A surface that mixes greasy side chains, exposed backbone and charges of both signs asks a binder to cover nonpolar groups without leaving polar ones unpaired. That is the problem on the strands and loops of this target, a MORN repeat variant from Bacteroidota. The structures and binding effects described here are all predictions, and none is an experimental result.

Target: MFTVQVIESSTGKPAYYKRVGVIFSGFFRGMTQDKYTDKDGEVHFTEDNGEGAIYVQGKKVYEGRIEGRKVIYI

Starting nanobody: EVQLVESGGGLVQPGGSLRLSCAASGFISEFYFDSWVRQAPGKGLEWVADISDSGTFKYYVDSVKGRFTISRDNAKKSLYLQMNSLRAEDTAVYYCARKEFDLEGYKMSIHRGQGTLVTVSS

The predicted pose of the binder on its target:
């Protein structure tokens, strides 16, 4: 389980209602369904930790180990 | 049409080395991971290593860490697996594979080559 938080760089505030998706490396891993950030700019994923990439509004914003809490600036 | 073609397999003694190559053609996706997977005689598929489309991130199953190196050459559209310190348990058919992602359609596609046999035996 892991959390993604999206912050608007221009304001420093949480980014509400942004579409977030995750794709995992590993032959037997796949992708999450898209989820939308809440009022705190957060999305909570129940998938196992792993290596992969995070996408916000269809653009890759992070690549590497995905675990714990990832804060993404857009 | 997309194509992945492996080469470089063969017979090698324990402790030896081999370098596998995979030529990719016909792919147009921006979002993918490339992999080496293997299948030992009578066993299921085992994931060995991944590399990101950028080549920046590489990931290995624990049993091959420190012995195998995945790499890519995007100019040559090629994927490689350098295998050192080979053991009998590394004997398998090795496949290169590409997982492509369509983020808009929430789809993943897997493409795999025909395989190349690696036999590690004295």
């Amino acid at each position: 389980m892991f959390t993604v938080q999206v912050i608007e760089s221009s304001t420093g505030k949480p980014a509400y209602y942004k579409r977030v998706g995750v794709i995992f490396s590993g032959f037997f891993r796949g992708m999450t369904q898209d989820k939308y950030t809440d009022k705190d700019g957060e999305v909570h994923f129940t998938e196992d930790n792993g290596e992969g990439a995070i996408y916000v509004q269809g653009k890759k914003v992070y690549e590497g180990r995905i675990e714990g809490r990832k804060v993404i600036y857009i | 049409e997309v194509q992945l073609v492996e080469s470089g397999g063969g017979l090698v003694q324990p402790g030896g080395s081999l370098r596998l190559s995979c030529a990719a053609s016909g792919f147009i996706s921006e979002f993918y991971f490339d992999s080496w997977v293997r299948q030992a005689p009578g066993k299921g598929l085992e994931w060995v290593a991944d590399i990101s489309d950028s080549g920046t991130f590489k990931y290995y199953v624990d049993s091959v860490k420190g012995r195998f190196t995945i790499s890519r050459d995007n100019a040559k559209k090629s994927l490689y697996l350098q295998m050192n310190s080979l053991r009998a348990e590394d004997t398998a058919v090795y496949y290169c594979a590409r997982k492509e992602f369509d983020l808009e359609g929430y789809k993943m596609s897997i493409h795999r080559g025909q395989g190349t046999l690696v036999t590690v035996s004295s």

Numbering runs sequentially along each chain and follows no antibody scheme. Each variant mutates the working design, the best nanobody so far, and replaces it only if it fares better. The starting nanobody has no reliably predicted position on the target.

## Variant 1: positions 57, 97 and 107

Phe57 to Tyr in CDR2, with Ala97 to Ile and Lys107 to Leu in CDR3, makes the nanobody less likely to bind, by the model. Neither version can be placed with confidence, so there are no contacts to explain why.

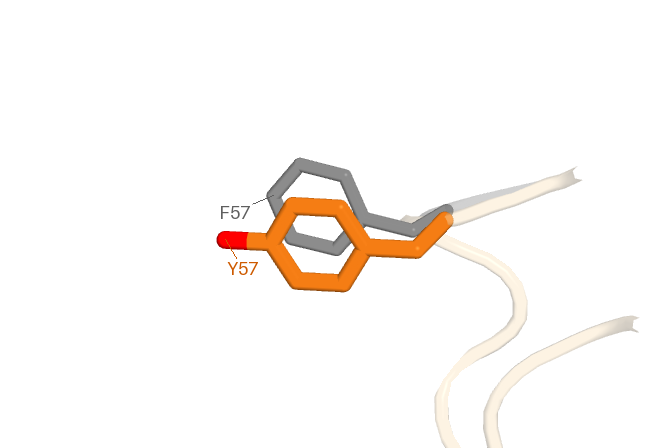
Phe57 to Tyr, with the old binder laid onto the new pose, the old side chain gray and the new orange; target residues, blue elsewhere, are too distant to draw. Dashes in these pictures mark polar contacts in a single prediction; the text counts only contacts that most of the models share.

## Variant 2: positions 31 and 33

With Phe31 to Val and Phe33 to Tyr in CDR1, the modelled interaction gets much stronger, and both are carried forward. A definite pose appears, with Val31 against the target's Tyr55. Tyr33 lies across target Ile23, Phe24 and Ser25 and hydrogen-bonds to Glu63. Phenylalanine lacks the hydroxyl for that bond, which suggests a reason for the gain, though the smaller valine may also contribute.

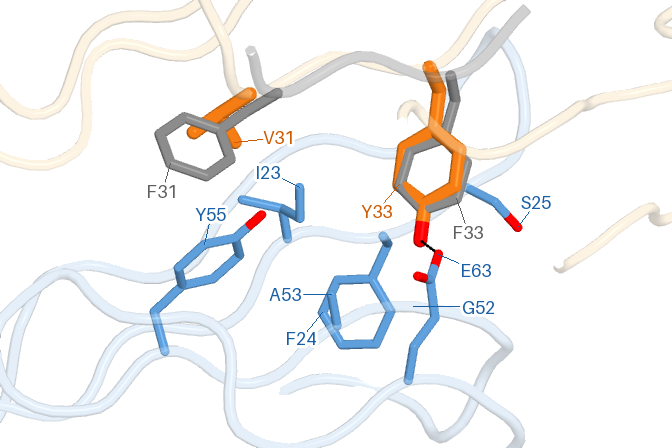
Phe33 to Tyr and Phe31 to Val, with target Ile23, Phe24, Ser25, Tyr55 and Glu63.

## Variant 3: positions 50, 54 and 101

Asp50 to Glu and Ser54 to Gly in CDR2, plus Phe101 to Tyr in CDR3, give what is expected to be a much weaker binder. The pose becomes uncertain. In the working design, Asp50 bonds to the backbone of target Gly26, Ser54 grazes target Glu63, and Phe101 covers target Ile23, Gly30 and Met31. A hydroxyl may suit that nonpolar patch poorly, but the mutations cannot be separated.

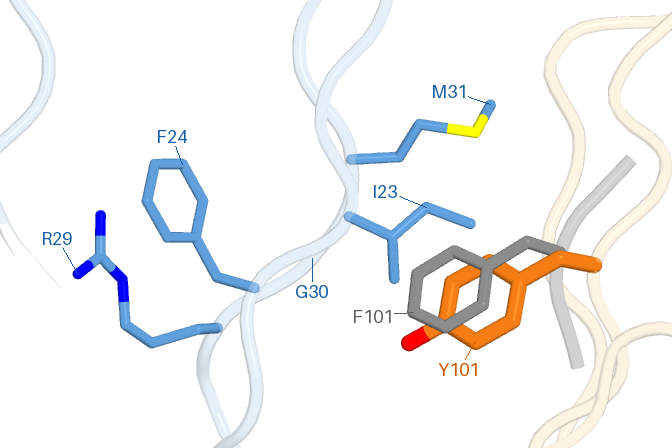
Phe101 to Tyr, beside target Ile23, Gly30 and Met31.

## Variant 4: positions 52, 57 and 106

The modelled interaction gets weaker with Ser52 to Pro and Phe57 to Tyr in CDR2 and Tyr106 to Phe in CDR3. Pro52 rests against target Glu63, which gains hydrogen bonds from the binder's Ser54, Thr56 and Tyr57 but loses the one from Tyr33. The ring at 106 shifts from target Met31, Thr32 and Gln33 to Gln33 and Asp34. The added bonds apparently fail to repay what is disturbed.

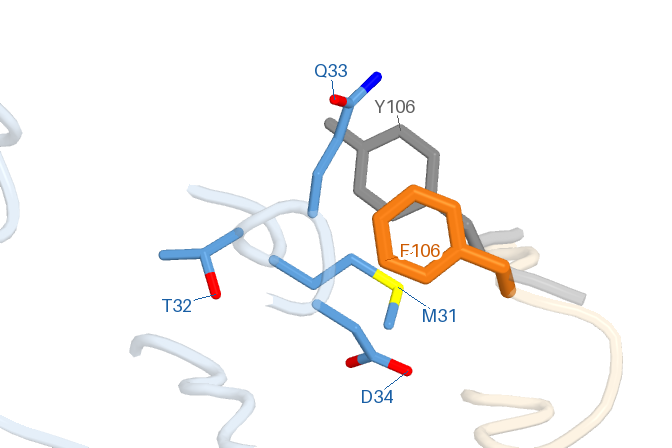
Tyr106 to Phe, along target Met31 through Asp34.

## Variant 5: positions 50 and 53

Asp50 to Thr and Asp53 to Glu, both in CDR2, make binding more likely, by the model, and join the working design. Thr50 only brushes target Ser25 and gives up the bond to Gly26. Glu53 keeps the salt bridge to target Lys60 and stays near the like-charged Glu63. Against target Phe27, the binder's Ser35 gains contact while its Lys99 loses it. Removing a partly buried carboxylate might help, but the contacts offer no clear explanation.

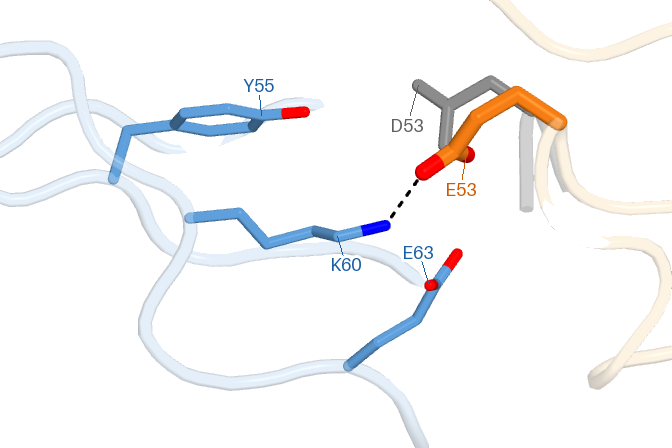
Asp53 to Glu, with target Tyr55, Lys60 and Glu63.

## Variant 6: positions 59 and 101

Tyr59 to Phe in CDR2 and Phe101 to Glu leave the nanobody far less likely to bind, by the model. It no longer settles into a dependable pose. Tyr59 had rested on target Ser25 and Glu51, and Phe101 on the patch around target Ile23 and Met31. Burying a charge there should be costly, though the lost hydroxyl may matter too.

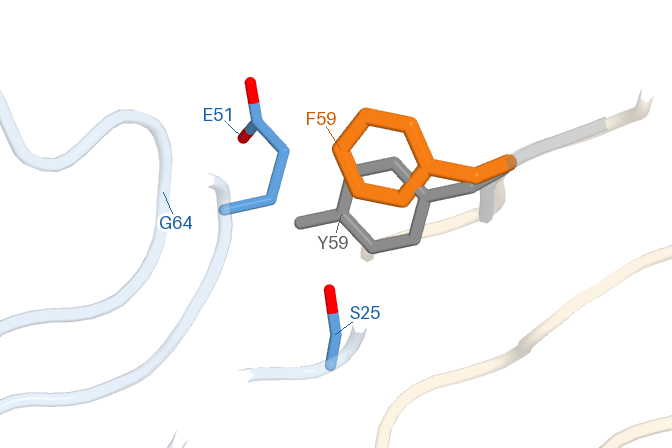
Tyr59 to Phe, laid onto the earlier design's pose, with target Ser25, Glu51 and Gly64.

## Variant 7: positions 57, 99 and 106

Phe57 to Lys, Lys99 to Arg and Tyr106 to Asn yield an expected stronger binder, and all are kept. In CDR3, Lys99 already bonds to the backbone of target Phe24, Gly26 and Arg29. Arg99 adds the backbone of target Ser25 and leans on Phe27, plausibly because its broad, flat guanidinium donates hydrogen bonds in several directions.

The other mutations may share the credit. Asn106 reaches the backbone of target Asp34, and Lys57 keeps contact with the acidic target Glu63 while leaving Gly64. The binder's Tyr59 also gains a bond to target Glu51.

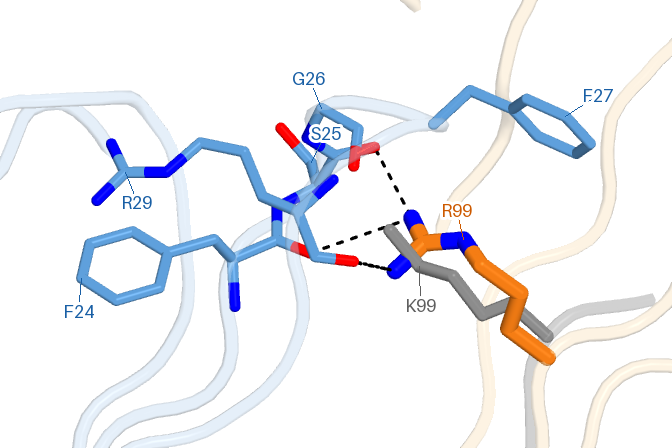
Lys99 to Arg, with target Phe24, Ser25, Gly26, Phe27 and Arg29.

## Variant 8: positions 108 and 110

After Met108 to Gln and Ile110 to Val in CDR3, the modelled interaction gets weaker. Either residue at 108 merely skims target Arg29 through Met31. Valine, one carbon smaller than isoleucine, loses steady contact with target Phe27, which seems the likelier cause.

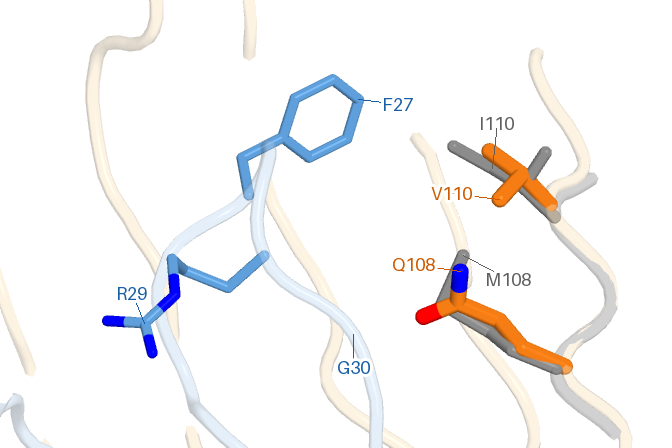
Met108 to Gln and Ile110 to Val, near target Phe27, Arg29 and Gly30.

## Variant 9: positions 52 and 105

With Ser52 to Asn and Gly105 to Glu, the nanobody is more likely to bind, by the model, and becomes the working design. Serine scarcely reaches target Glu63, whereas the longer asparagine lies against it and donates a hydrogen bond. That may outweigh the loss of Tyr59's bond to target Glu51. Position 105 in CDR3 has no lasting target contact before or after, so any contribution from it is presumably indirect.

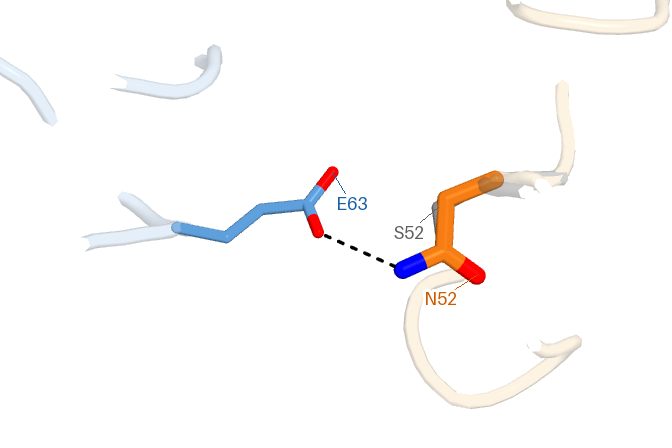
Ser52 to Asn, beside target Glu63.

## Variant 10: positions 101 and 103

Phe101 to His and Leu103 to Phe weaken the modelled interaction sharply. The smaller, more polar histidine keeps target Met31 but loses Ile23 and Gly30. Leu103 had lain against target Tyr55 and Gly58, its backbone bonded to Arg19, while phenylalanine only grazes target Arg19 and Asp34. This stretch of CDR3 seems to need the right shape as well as hydrophobicity.

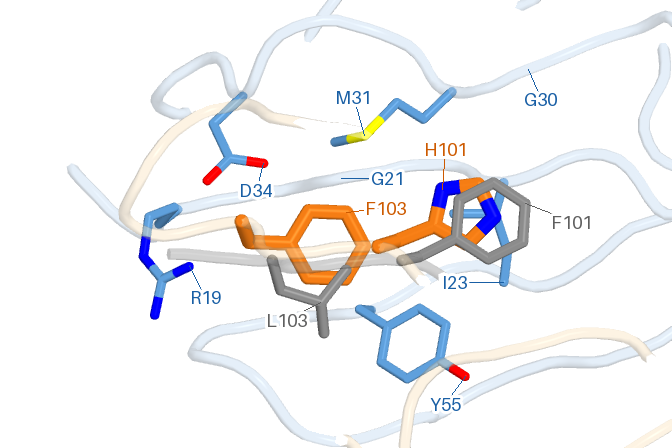
Leu103 to Phe and Phe101 to His, with target Arg19, Ile23, Met31, Asp34 and Tyr55.

## Variant 11: positions 52 and 101

A much weaker binder is expected from Asn52 to Tyr with Phe101 to His. No trustworthy pose remains to inspect. Tyrosine may be too bulky for asparagine's place beside target Glu63, and histidine may again cover the nonpolar patch poorly.

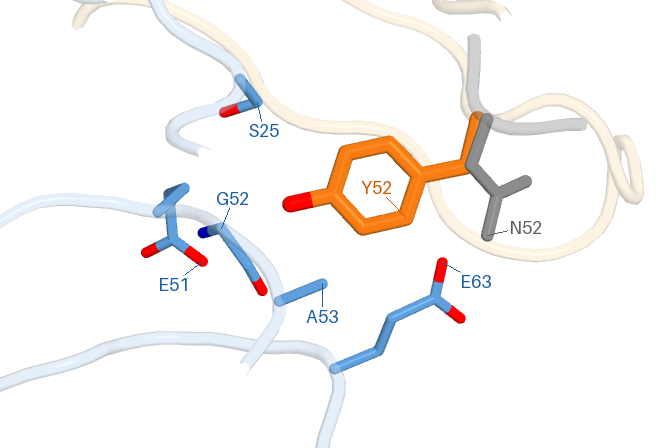
Asn52 to Tyr, with target Ser25, Glu51 and Glu63.

## Variant 12: positions 99, 101 and 110

Arg99 to Lys, Phe101 to Leu and Ile110 to Asn make binding far less likely, by the model. Lysine loses the bonds that arginine now makes to the backbone of target Ser25 and Phe27. Leu101 holds target Ile23 and Met31 but misses Gly30. Neither Lys99 nor Asn110 rests on target Phe27, so several losses probably add up.

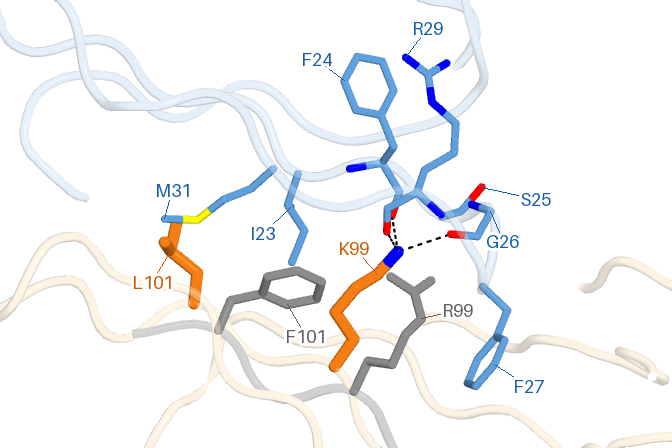
Arg99 to Lys and Phe101 to Leu, with target Ile23 through Phe27, Arg29 and Met31.

## Variant 13: positions 52 and 59

The modelled interaction gets much weaker with Asn52 to Thr and Tyr59 to Arg. Thr52 touches target Glu63 without bonding to it. Arg59 leaves target Ser25 and forms no salt bridge with Glu51, despite touching it. The binder's unchanged Tyr33 also loses target Phe24 and its bond to Glu63, suggesting that these neighbours help hold it in place.

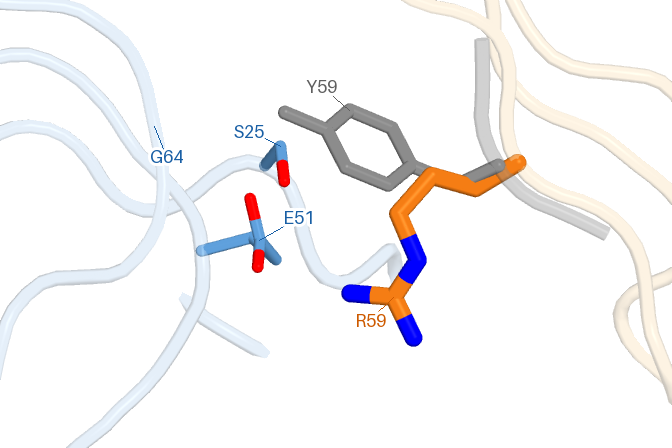
Tyr59 to Arg, with target Ser25, Glu51 and Gly64.

## Variant 14: positions 33, 59 and 106

Combining Tyr33 to Thr, Tyr59 to Phe and Asn106 to Arg is expected to give a far weaker binder. Arg106 forms a salt bridge with target Asp34, Phe59 keeps tyrosine's contacts, and the framework picks up target Phe28. Thr33, however, makes no consistent contact. Those gains apparently cannot replace a ring spanning target Ile23 through Ser25 and bonded to Glu63.

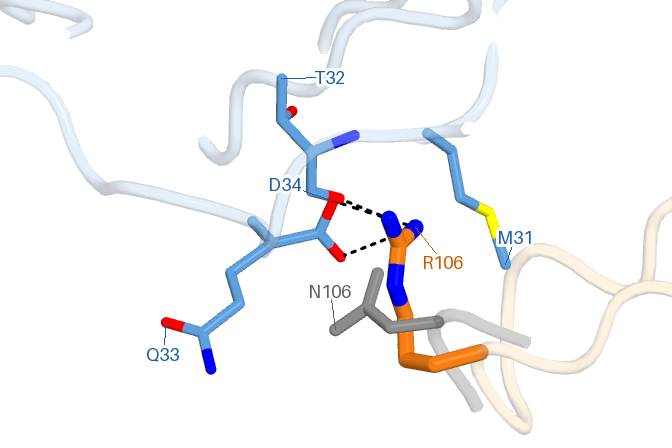
Asn106 to Arg, along target Met31 through Asp34.

## Variant 15: positions 101 and 106

With Phe101 to Tyr and Asn106 to Gly, the nanobody is much less likely to bind, by the model. Tyr101 retains target Ile23 and Met31 but loses Gly30, and Gly106 gives up the hydrogen bond to target Asp34. A poorly seated ring, the missing bond or a floppier CDR3 could each contribute.

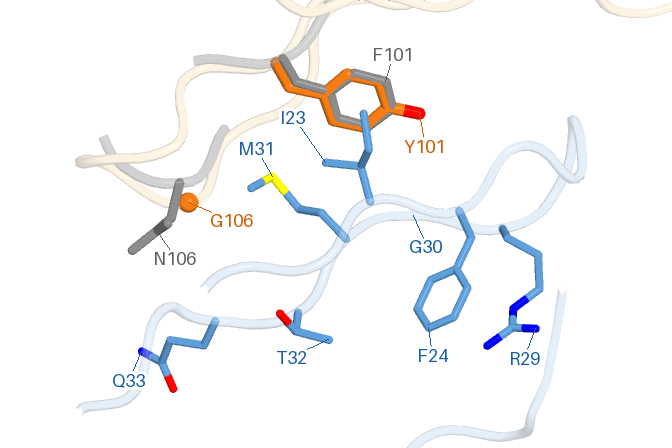
Phe101 to Tyr and Asn106 to Gly, with target Ile23, Gly30, Met31 and Gln33.

## Variant 16: positions 33 and 52

Tyr33 to Ala and Asn52 to Leu greatly weaken the modelled interaction. Alanine is too short to keep tyrosine's contacts, and leucine lies against target Glu63 with no side-chain donor to offer. The carboxylate thus loses both binder partners, a likely cost that new contacts from the binder's Trp47 and Thr50 do not offset.

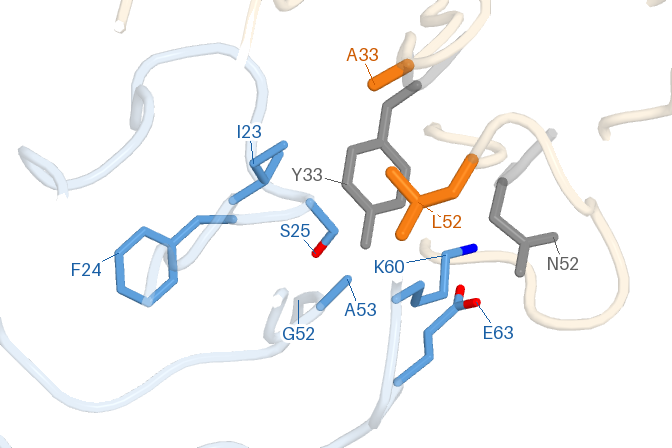
Tyr33 to Ala and Asn52 to Leu, with target Ile23, Phe24, Ser25 and Glu63.

## Variant 17: positions 33 and 52 again

Tyr33 to Leu with Asn52 to His is predicted to bind much more weakly. Leu33 keeps only target Ile23, and His52 hydrogen-bonds to target Ser25 instead of Glu63. Hydrophobic bulk at 33 seems insufficient when neither position bonds to that glutamate.

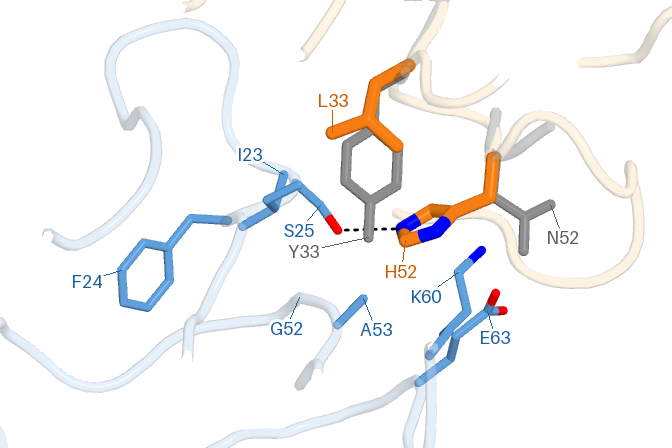
Tyr33 to Leu and Asn52 to His, with target Ile23, Phe24, Ser25 and Glu63.

## Variant 18: positions 58 and 110

Binding becomes far less likely, by the model, with Lys58 to Thr in CDR2 and Ile110 to Asp. Position 58 has no persistent target contact in either form. Target Phe27 loses the binder's residue 110 and Ala97, while Arg99 loses its bonds to the backbone of target Phe24 and Ser25. A charge in this nonpolar pocket plausibly unsettles the grip on the loop.

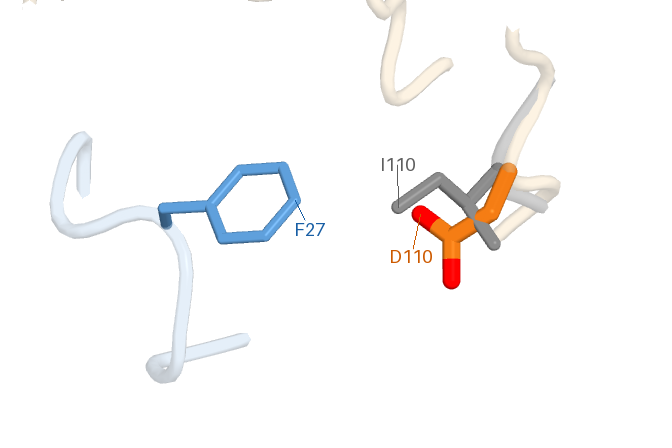
Ile110 to Asp, beside target Phe27.

## Variant 19: positions 50 and 57

Thr50 to Asp and Lys57 to Thr produce what is expected to be a much weaker binder. Asp50 regains its bond to target Gly26, and Thr57 still touches target Glu63. However, the binder's Ser35 loses target Phe27, and Arg99 loses its bond to target Ser25. Together with variant 5, this suggests that aspartate seats the target loop less well, though position 50 never changes alone.

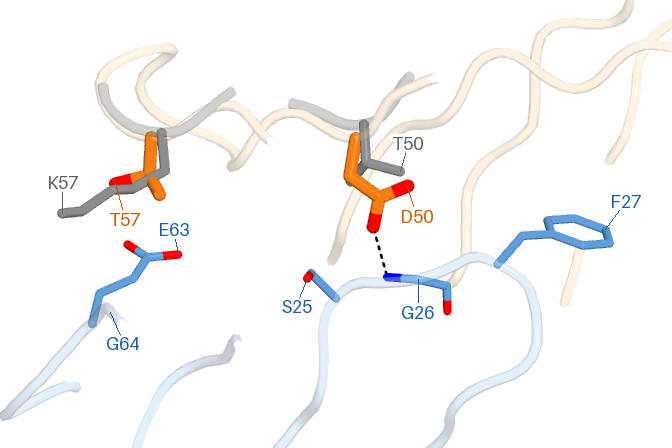
Thr50 to Asp and Lys57 to Thr, with target Ser25, Gly26, Phe27 and Glu63.

## What this target wants

The best design is variant 9, which accumulates the mutations of variants 2, 5, 7 and 9. It has a confidently predicted interface and is far more likely to bind than the start, by the model.

Final nanobody: EVQLVESGGGLVQPGGSLRLSCAASGFISEVYYDSWVRQAPGKGLEWVATINESGTKKYYVDSVKGRFTISRDNAKKSLYLQMNSLRAEDTAVYYCARREFDLEENKMSIHRGQGTLVTVSS

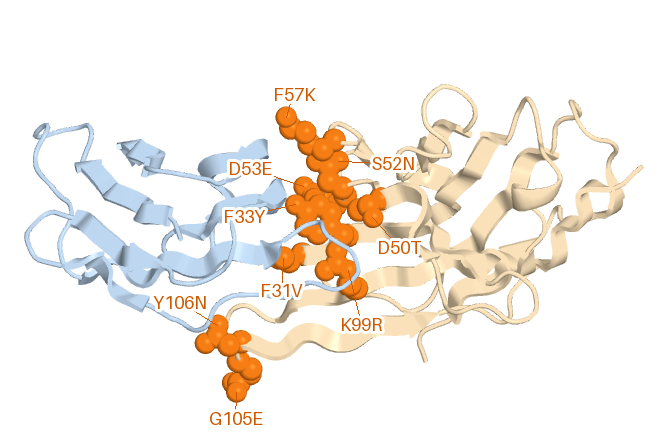
The final complex, with the target pale blue, the binder pale orange and side chains that differ from the start as orange spheres.

Because mutations always come in groups, preferences at single positions are inferences. The predictions favor tyrosine at binder position 33 and asparagine at 52, both hydrogen-bonded to target Glu63, with the ring covering target Ile23 through Ser25. They favor arginine at 99 to bond along the target backbone around Gly26, and an uncharged pocket for target Phe27 beside it, lined by the binder's Ser35, Val37, Trp47, Ala97 and Ile110. Phenylalanine at 101 best suits target Ile23, Gly30 and Met31, and every variant that replaces it fares much worse.

Around this core, the favored design sets aliphatic Val31 and Leu103 against target Tyr55, and Tyr59 against target Ser25 and Glu51. Its Glu53 and Glu104 pair with target Lys60 and Arg19, respectively, and its Asn106 bonds to target Asp34.

The predictions argue against shrinking binder residues 33 or 110, placing acids at 50, 101 or 110, and accepting extra polar bonds at the rim when they cost contacts in the core.